# Fitting an antibody to a charged helical surface of protein P-II

A surface rich in charged side chains poses a difficult problem for a binder. Water already solvates those groups well, so each one that is buried needs a suitable partner, while the nonpolar patches between them must be covered closely. The site studied here, on nitrogen regulatory protein P-II from Sediminispirochaeta, was such a mosaic, formed by two helical stretches and their adjoining loops.

Target sequence: MIEMNIIANQSIEEDIIEVLEARGFRDNFSLFSPLFGRGRHGRREASAIWPEKNVMFYIVMEDDQIDVLVADLKMLKEKFEQEGIRCYVKRDISRLL

Starting antibody Fv: VH: QVQLVQSGAEVKKPGSSVKVSCKASGGTFRVRRISWVRQAPGQGLEWMGWIYLSSGNANYAQKFQGRVIITADESSNTAYMELNSLKSEDTAVYYCAKIGLHHFLPNYPPTEGNEPIWGQGTMVTVSS VL: DIVLTQTPLSLPVSLGDQASISCRSSQSLDSSNGGNYLHWYLQKPGQSPKLLIYKVSNRYSGVPDRFSGSGSGTDFTLKISRVEAEDLGVYFCSQDGKNFRYTFGAGTKLELK

This is the structural model for those sequences.
Amino acid sequence: MIEMNIIANQSIEEDIIEVLEARGFRDNFSLFSPLFGRGRHGRREASAIWPEKNVMFYIVMEDDQIDVLVADLKMLKEKFEQEGIRCYVKRDISRLL
Amino acid sequence: QVQLVQSGAEVKKPGSSVKVSCKASGGTFRVRRISWVRQAPGQGLEWMGWIYLSSGNANYAQKFQGRVIITADESSNTAYMELNSLKSEDTAVYYCAKIGLHHFLPNYPPTEGNEPIWGQGTMVTVSS
Amino acid sequence: DIVLTQTPLSLPVSLGDQASISCRSSQSLDSSNGGNYLHWYLQKPGQSPKLLIYKVSNRYSGVPDRFSGSGSGTDFTLKISRVEAEDLGVYFCSQDGKNFRYTFGAGTKLELK
Repeated sequence: MIEMNIIANQSIEEDIIEVLEARGFRDNFSLFSPLFGRGRHGRREASAIWPEKNVMFYIVMEDDQIDVLVADLKMLKEKFEQEGIRCYVKRDISRLL
Repeated sequence: QVQLVQSGAEVKKPGSSVKVSCKASGGTFRVRRISWVRQAPGQGLEWMGWIYLSSGNANYAQKFQGRVIITADESSNTAYMELNSLKSEDTAVYYCAKIGLHHFLPNYPPTEGNEPIWGQGTMVTVSS
Repeated sequence: DIVLTQTPLSLPVSLGDQASISCRSSQSLDSSNGGNYLHWYLQKPGQSPKLLIYKVSNRYSGVPDRFSGSGSGTDFTLKISRVEAEDLGVYFCSQDGKNFRYTFGAGTKLELK
């Protein structure tokens, strides 16, 4: 089993949910929203900036589901050039309960 | 099956406004984003904007910025498009549509929620 | 926003003819994921538009194989190998660039001579 963590700008939360549901992840992810973070922003003059509002998706899945979902997330990242999408995977996990 | 059902035809005077509704109903999946597209008689399609039903966040075509207001009522799964300062050239059929993101992805698994869905259209006539 | 220019605007044909419709975009539609987000619709009188081809060359469910799409960059083509009566109507290209901001071509009317 693997654990996938998707961290993205809150503005694309709904698009990520739509992708997850289309791949069969309707009731088997957790969403942390809003998630406050600090990161690079596109403004040149912004030195005292409000924290970005992000979201995090926590998903446990089988190893064979990752490639298609990552391809979908890459498509979203291409469509939303100014928005950050980061995807982290941890492998070799087990469900104990 | 998911359906998009729009409000009925309207006749308006120049300078007034119109508000068209679009209710998503049926099916086993939730409609999350609604686009508005219009078509004047004998003319092409014009995208006006879209809205997320849950957040109310909207995006507008440049041509309609400042004249169109798109809103949503999540509790009723209904989107609204209001066009202000009507002119005779605003006479058109106004469509709402769900254009599924997943429908355009390669290697897409078959799910019933991913087909494009258009409302029946709402004729708005602006008589001078 | 991206402008799509279709040619011809009117295409008279006889049944059984091959038809070819061009769509040119004001900007490249190439993507790093190996596809272009250019699509083709058919609209018959009194009906909403119906999707025919998505992402340049992929036929939507139930679309006959006589329809084919091709192109890249700024230049795209829809071909109908043998026109049938049910193919008559107005064809639109469309694109959904950044933030799903859609634009449409002006349309090409496929009609009998």

All structures, and every rise, fall or lack of change in binding, came from computation rather than measurement. Antibody residues carry H: for the heavy chain or L: for the light chain, and target residues have no prefix. Numbering is sequential along each chain. At each step a script mutated the parent sequence, meaning the best design so far.

## Step 1. H:N114L, L:S31N and L:F100K

L:Phe100, in CDR-L3, lay against Lys79 and Phe80, while H:Asn114 grazed Ala22 and L:Ser31 grazed Glu78. Predicted binding was essentially unchanged, and the parent sequence stayed.

In a shifted pose, L:Lys100 paired with Asp15, hydrogen-bonded to the Ser11 backbone and still touched Phe80. H:Leu114 packed against Ala22, but H:Tyr108 left it, and L:Ser32 traded Glu78 for Glu81. Gains and losses apparently balanced.

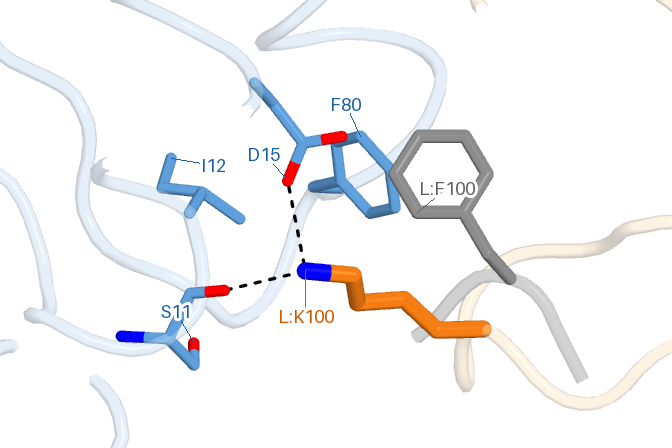
L:F100K near Ser11, Asp15 and Phe80, with the old side chain gray, the new one orange and target residues blue. Only one of the repeated predictions is pictured each time, with dashes for its possible hydrogen bonds; a bond that most other predictions lack is treated as absent in the text.

## Step 2. H:N107D and H:Y108E

In CDR-H3, H:Tyr108 covered Ala22 and Arg23, and H:Asn107 brushed Arg23. Computed binding went down.

The variant could not be placed reliably. Carboxylates might seem suited to an arginine, but they would cover Ala22 poorly and may have been repelled by nearby Asp72.

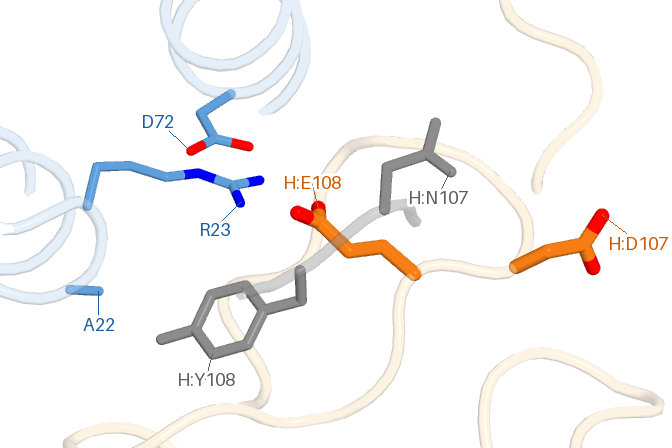
H:Y108E and H:N107D beside Ala22, Arg23 and Asp72.

## Step 3. H:L105Y, H:N107L and L:G97D

H:Leu105 rested on Asp72 and Met75. H:Asn107 and L:Gly97 lay at the fringes of Arg23 and Lys79, respectively. Predicted binding was greatly reduced.

No dependable pose emerged. Tyrosine may have been too bulky for the leucine's place, or losing glycine may have strained CDR-L3.

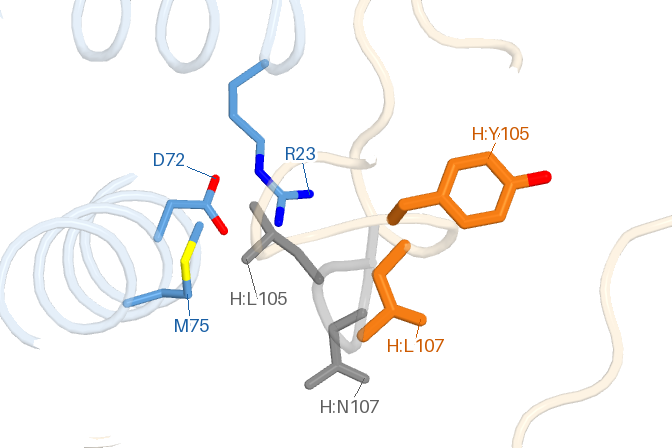
H:L105Y and H:N107L with Arg23, Asp72 and Met75.

## Step 4. H:L105V, H:Y108R and L:F100Y

All three original residues supplied packing: H:Leu105 against Asp72 and Met75, H:Tyr108 against Ala22 and Arg23, and L:Phe100 against Lys79 and Phe80. The combination sent computed binding sharply down.

Its geometry was unresolved. Valine has less reach than leucine, and the new arginine could have repelled Arg23, but neither effect was isolated.

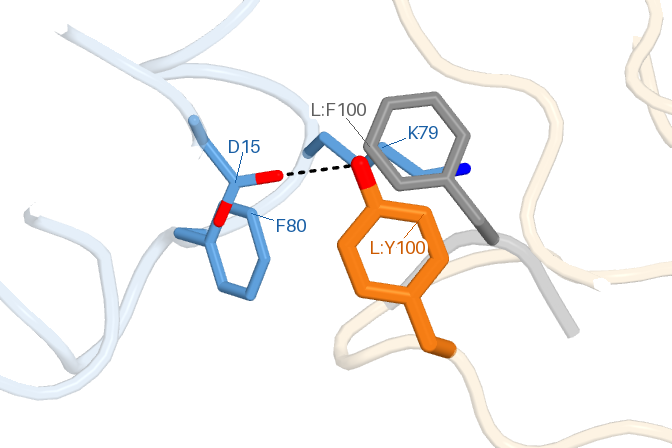
L:F100Y among Asp15, Lys79 and Phe80.

## Step 5. H:Y52T and L:G97P

H:Tyr52, in CDR-H2, lay across Glu14 and Asp15 and hydrogen-bonded to the latter. L:Gly97 scarcely reached Lys79. Predicted binding was reduced.

The complex had no trustworthy model. Threonine retains a hydroxyl but probably could not carry it as far as Asp15, and proline would have restricted the light-chain backbone.

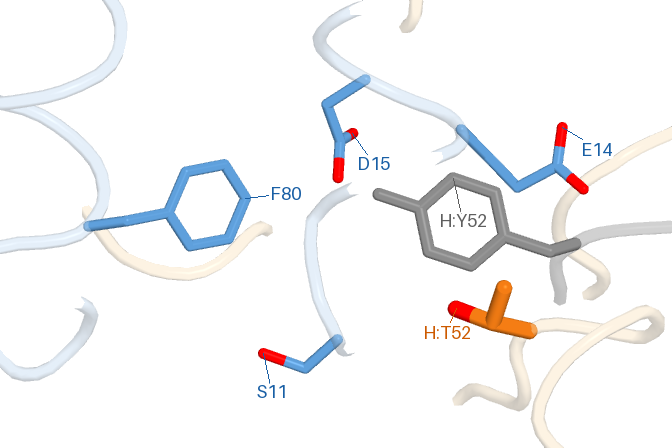
H:Y52T near Ser11, Glu14 and Asp15.

## Step 6. H:P109S and L:F100T

H:Pro109 lightly touched Arg23, and L:Phe100 leaned on Lys79 and Phe80. Computed binding held about level, so the parent sequence was retained.

The pose moved, with L:Thr100 touching Ser11 and Phe80 and bonding through its backbone to Glu83. H:Ser109 found no lasting partner. New heavy-chain contacts with Gln10 and Ser11 seemingly offset losses at Glu18, Ala22 and Glu78. As in step 1, the ring at L:100 was dispensable in an adjusted pose.

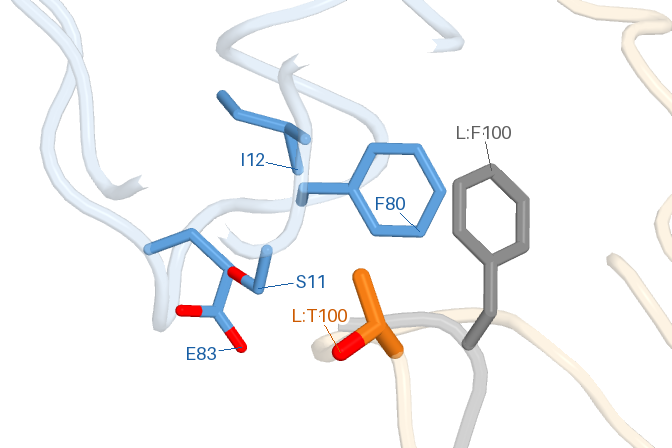
L:F100T with Ser11, Phe80 and Glu83.

## Step 7. H:L105R, L:S31R and L:D96F

L:Asp96 held Lys79 through a salt bridge and a backbone hydrogen bond. H:Leu105 contacted Asp72 and Met75, and L:Ser31 skimmed Glu78. A large reduction in predicted binding followed.

No convincing arrangement was found. Phenylalanine could not replace the ion pair, and having acids nearby was evidently no guarantee that the arginines would compensate.

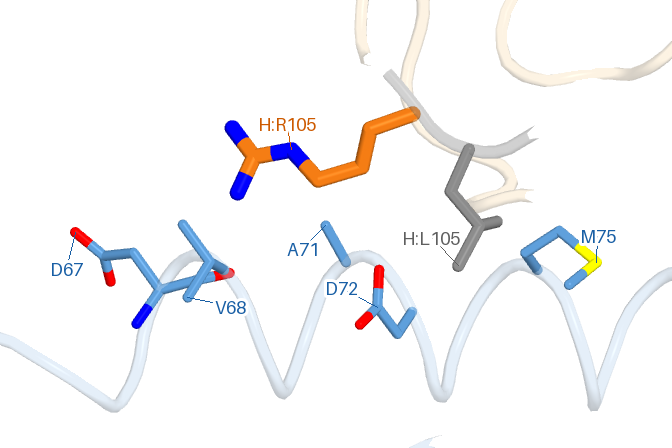
H:L105R near Ala71, Asp72 and Met75.

## Step 8. H:R32M, H:N57K and H:G113D

H:Arg32, in CDR-H1, formed salt bridges with Glu14 and Glu21 and packed against Ile17 and Glu18. Neither H:Asn57 nor H:Gly113 had a steady partner. Computed binding went up, and this variant became the parent sequence.

H:Lys57 paired with Asp15 and hydrogen-bonded to the Ser11 backbone. H:Met32 and H:Asp113 made no persistent contact, and H:Ser54 lost its bond to Glu14. However, H:Phe29 settled on Glu21 and Ala22, and the H:Arg30 backbone bonded to Glu21. Removing the arginine may have let CDR-H1 lie differently along the helix, although no single mutation could be credited.

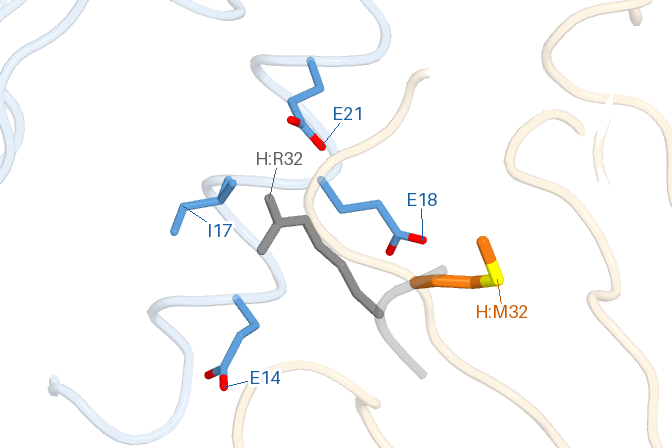
H:R32M beside Glu14, Ile17, Glu18 and Glu21.

## Step 9. H:V31R and L:G97E

H:Val31 now packed against Glu14 and Ile17, with its backbone bonded to Glu21. The L:Gly97 backbone bonded to Lys79. Predicted binding was much reduced.

The variant lacked a reliable pose. Both charges looked complementary to their neighbors, but long side chains may not have fitted where the backbone approached the target so closely.

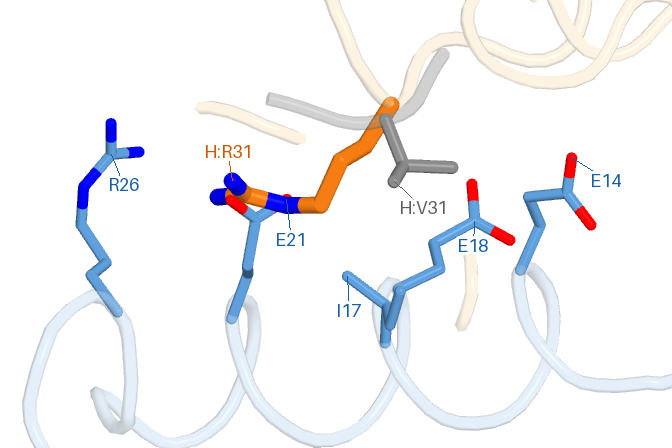
H:V31R near Glu14, Ile17 and Glu21.

## Step 10. H:L101V, L:D96L and L:N99L

H:Leu101 touched Glu18 and Ala22. L:Asp96 and L:Asn99 both made backbone hydrogen bonds to Lys79, and L:Asn99 also met Phe80. Computed binding went down steeply.

The new leucines preserved those contacts, and H:Val101 still engaged Glu18, though no longer Ala22. Elsewhere, H:Phe29 and H:Arg30 lost the contacts gained in step 8. That loss may have mattered, since the local changes alone hardly explained so large a fall.

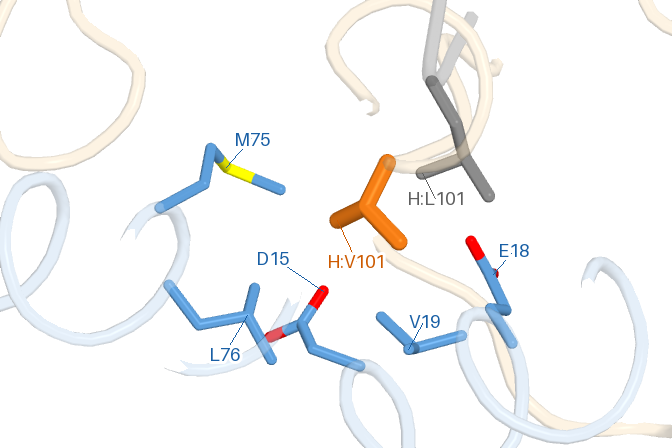
H:L101V among Glu18, Val19 and Leu76.

## Step 11. H:F29G, H:S54D and H:L105P

H:Phe29 covered Glu21 and Ala22, H:Leu105 sat against Val19 and Asp72, and H:Ser54 just reached Glu14. The result was far weaker predicted binding.

No pose was well supported. Plausible causes included the missing ring, an acid placed next to Glu14 and a proline distorting CDR-H3.

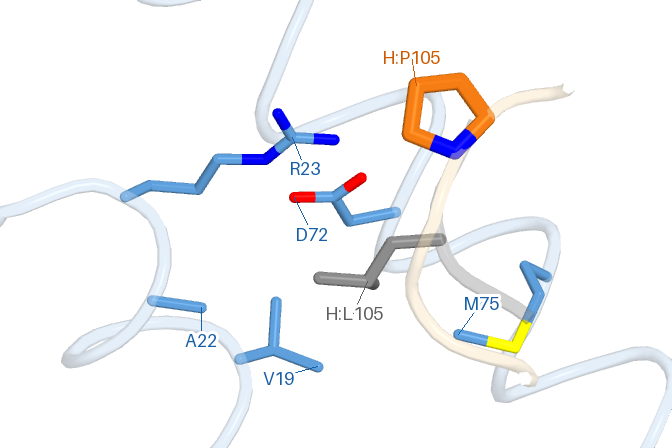
H:L105P with Val19, Asp72 and Met75.

## Step 12. H:K57N and L:N99G

H:Lys57 engaged Asp15 and the Ser11 backbone, while L:Asn99 bonded to the Lys79 backbone and touched Phe80. Computed binding dropped markedly.

The binding mode became uncertain. The result was consistent with a useful lysine at H:57, but glycine could also have loosened CDR-L3, so the reversion was not a clean test.

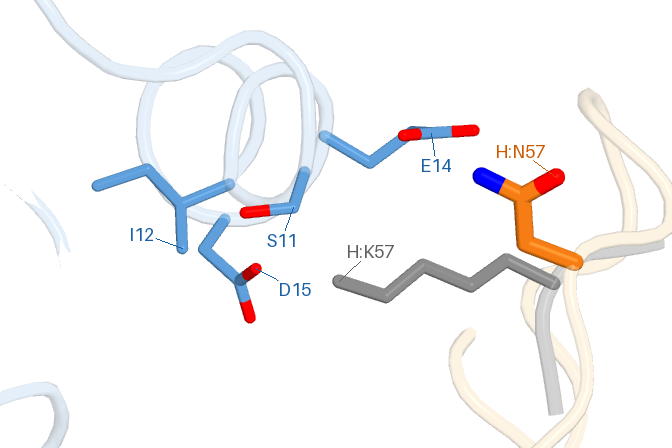
H:K57N near Ser11, Glu14 and Asp15.

## Step 13. H:Y108L and L:S32Q

H:Tyr108 packed against Ala22 and Arg23 and hydrogen-bonded to the Ala22 backbone. L:Ser32 bonded to Glu78 through its own backbone. Predicted binding was improved, and both mutations entered the parent sequence.

H:Leu108 kept the packing without the hydrogen bond, and L:Gln32 kept the backbone bond. H:Ser54 and H:Ser55 gained bonds to Glu14, and H:Phe104 reached Leu76. The smaller leucine may have allowed closer seating overall, though the glutamine's share was unknown.

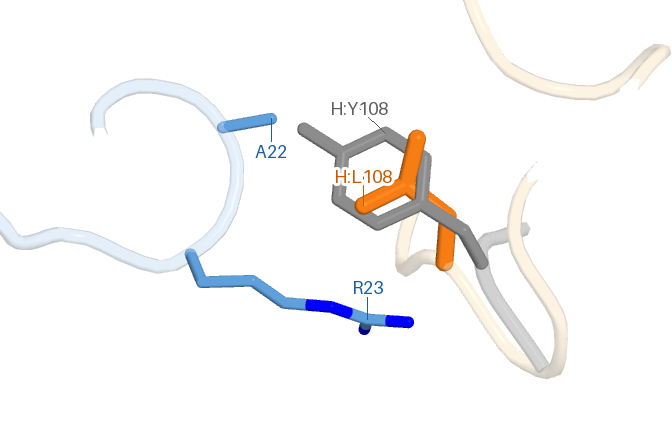
H:Y108L against Ala22 and Arg23.

## Step 14. H:F104S, L:Q32N and L:G97Y

H:Phe104 spanned Met75, Leu76 and Lys79. The L:Gln32 backbone held Glu78, and L:Gly97 lay at the edge of Lys79. Down went computed binding, by a wide margin.

No credible complex was obtained. Serine would have left the nonpolar patch uncovered, and tyrosine may have crowded CDR-L3.

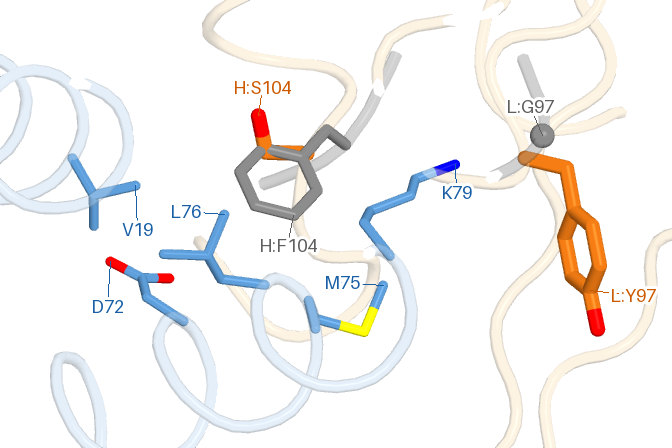
H:F104S and L:G97Y with Met75, Leu76 and Lys79.

## Step 15. H:L101H, H:F104D and H:D113G

H:Leu101 lay against Glu18, H:Phe104 covered Met75, Leu76 and Lys79, and H:Asp113 by now formed a salt bridge with Arg26. Predicted binding was severely reduced.

H:His101 hydrogen-bonded to Glu18, and H:Asp104 paired with Lys79 but abandoned the nonpolar patch. The Arg26 bridge disappeared, as did the H:Arg33 bridge to Glu18 and the H:Phe29 packing on Glu21 and Ala22. The new polar contacts apparently could not repay these losses.

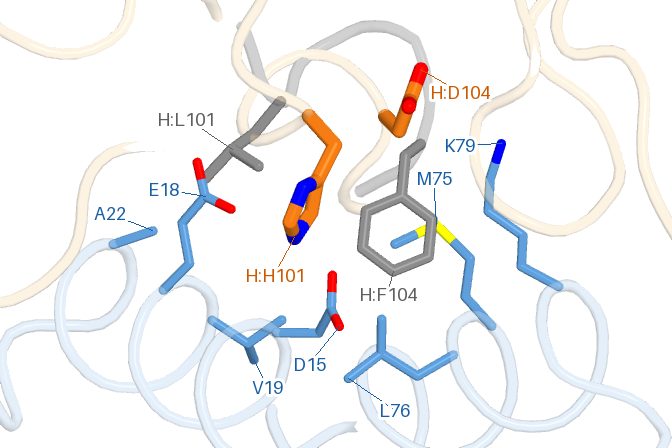
H:L101H and H:F104D near Glu18, Met75, Leu76 and Lys79.

## Step 16. H:V31M, H:L108V and L:F100M

H:Val31 contacted Glu14 and Ile17, H:Leu108 contacted Ala22 and Arg23, and L:Phe100 contacted Leu76, Lys79 and Phe80. Computed binding went far down.

In a displaced pose, H:Met31 moved to Glu13, H:Val108 lost Arg23 and L:Met100 lost Leu76. H:Lys57 gained a bridge to Glu83, but H:Thr28 released Arg26 and H:Phe29 left Glu21 and Ala22. All three replacements were nonpolar, suggesting that shape mattered as well as hydrophobicity.

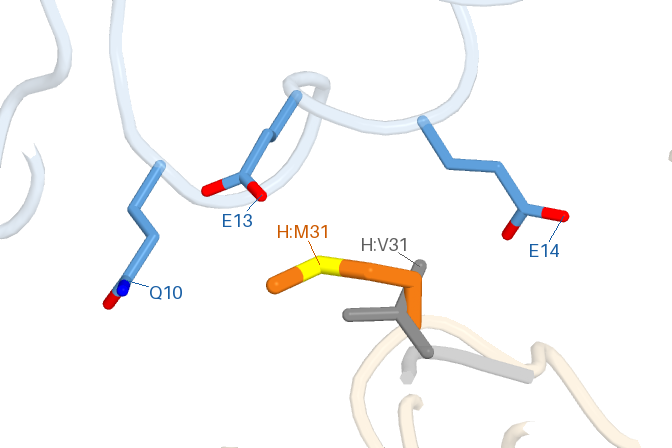
H:V31M near Gln10, Glu13 and Glu14.

## Step 17. H:Y52K and L:Y37S

H:Tyr52 lay over Glu14 and Asp15 and hydrogen-bonded to Asp15 and Glu18. L:Tyr37 packed against Met75 and Lys79 and bonded to Glu78. The pair reduced predicted binding.

H:Lys52 paired with Asp15, touched Glu14 and bonded to the Ser11 backbone, while L:Ser37 made only a hydrogen bond to Lys79. CDR-H1 gained packing through H:Met32 but lost contacts through H:Thr28 and H:Phe29. The tyrosines' blend of broad surface and hydrogen bonding was probably hard to replace.

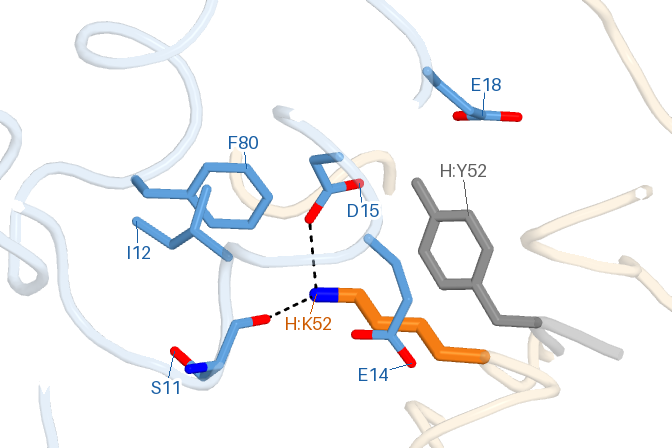
H:Y52K among Ser11, Glu14, Asp15 and Glu18.

## Step 18. H:F29I, H:V31Y and H:F104L

H:Phe29 rested on Glu21, Ala22 and Arg26, H:Val31 on Glu14 and Ile17, and H:Phe104 on Met75, Leu76 and Lys79. Computed binding fell heavily.

The pose could not be established. Branched side chains may have covered less than the flat rings, and tyrosine may have overfilled the valine's space.

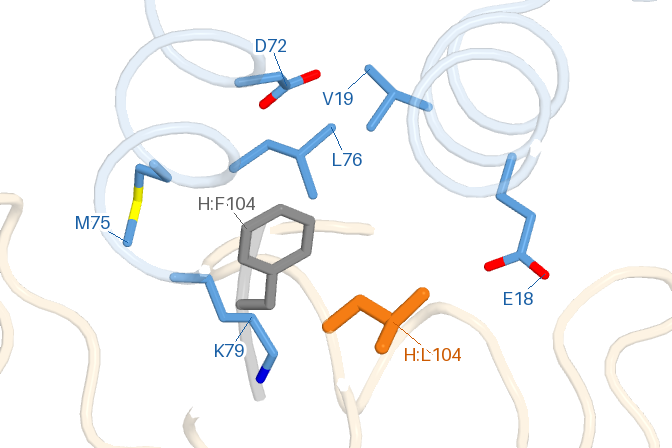
H:F104L beside Met75, Leu76 and Lys79.

## What the target wants from a binder

The best design came from step 13 and carried H:R32M, H:N57K, H:Y108L, H:G113D and L:S32Q. Its predicted binding was greatly improved over the start, with moderate confidence in the modelled interface.

Final sequence: VH: QVQLVQSGAEVKKPGSSVKVSCKASGGTFRVMRISWVRQAPGQGLEWMGWIYLSSGKANYAQKFQGRVIITADESSNTAYMELNSLKSEDTAVYYCAKIGLHHFLPNLPPTEDNEPIWGQGTMVTVSS VL: DIVLTQTPLSLPVSLGDQASISCRSSQSLDSQNGGNYLHWYLQKPGQSPKLLIYKVSNRYSGVPDRFSGSGSGTDFTLKISRVEAEDLGVYFCSQDGKNFRYTFGAGTKLELK

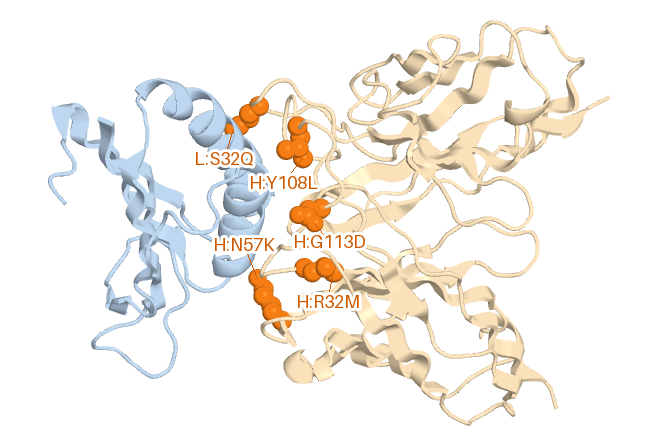
The final complex, with the target pale blue, the binder pale orange and side chains differing from the start as orange spheres.

Because mutations always came in groups, preferences at individual positions remained inferences. Along the acidic stretch of Glu14, Asp15, Glu18 and Glu21, the predictions favored positive charges at H:Arg30 and H:Arg33 and hydroxyls at H:Tyr52, H:Ser54 and H:Ser55. H:Lys57 reached the adjacent Ser11 backbone. The basic residues were matched by acids, Arg26 by H:Asp113 and Lys79 by L:Asp96, while L:Tyr37 and its CDR-L1 neighbors bonded to Glu78.

Between the charges, the predictions favored well-fitted nonpolar groups: H:Phe29 and H:Leu108 around Ala22, compact H:Val31 at Ile17, H:Leu105 at Val19, and H:Phe104 over Met75 and Leu76. L:Phe100 covered Phe80, though this position sometimes tolerated change.

The predictions disfavored every combination that replaced H:Phe29, H:Val31, H:Tyr52, H:Phe104, H:Leu105 or L:Gly97. They also generally argued against giving up close packing merely to set a charge beside its opposite.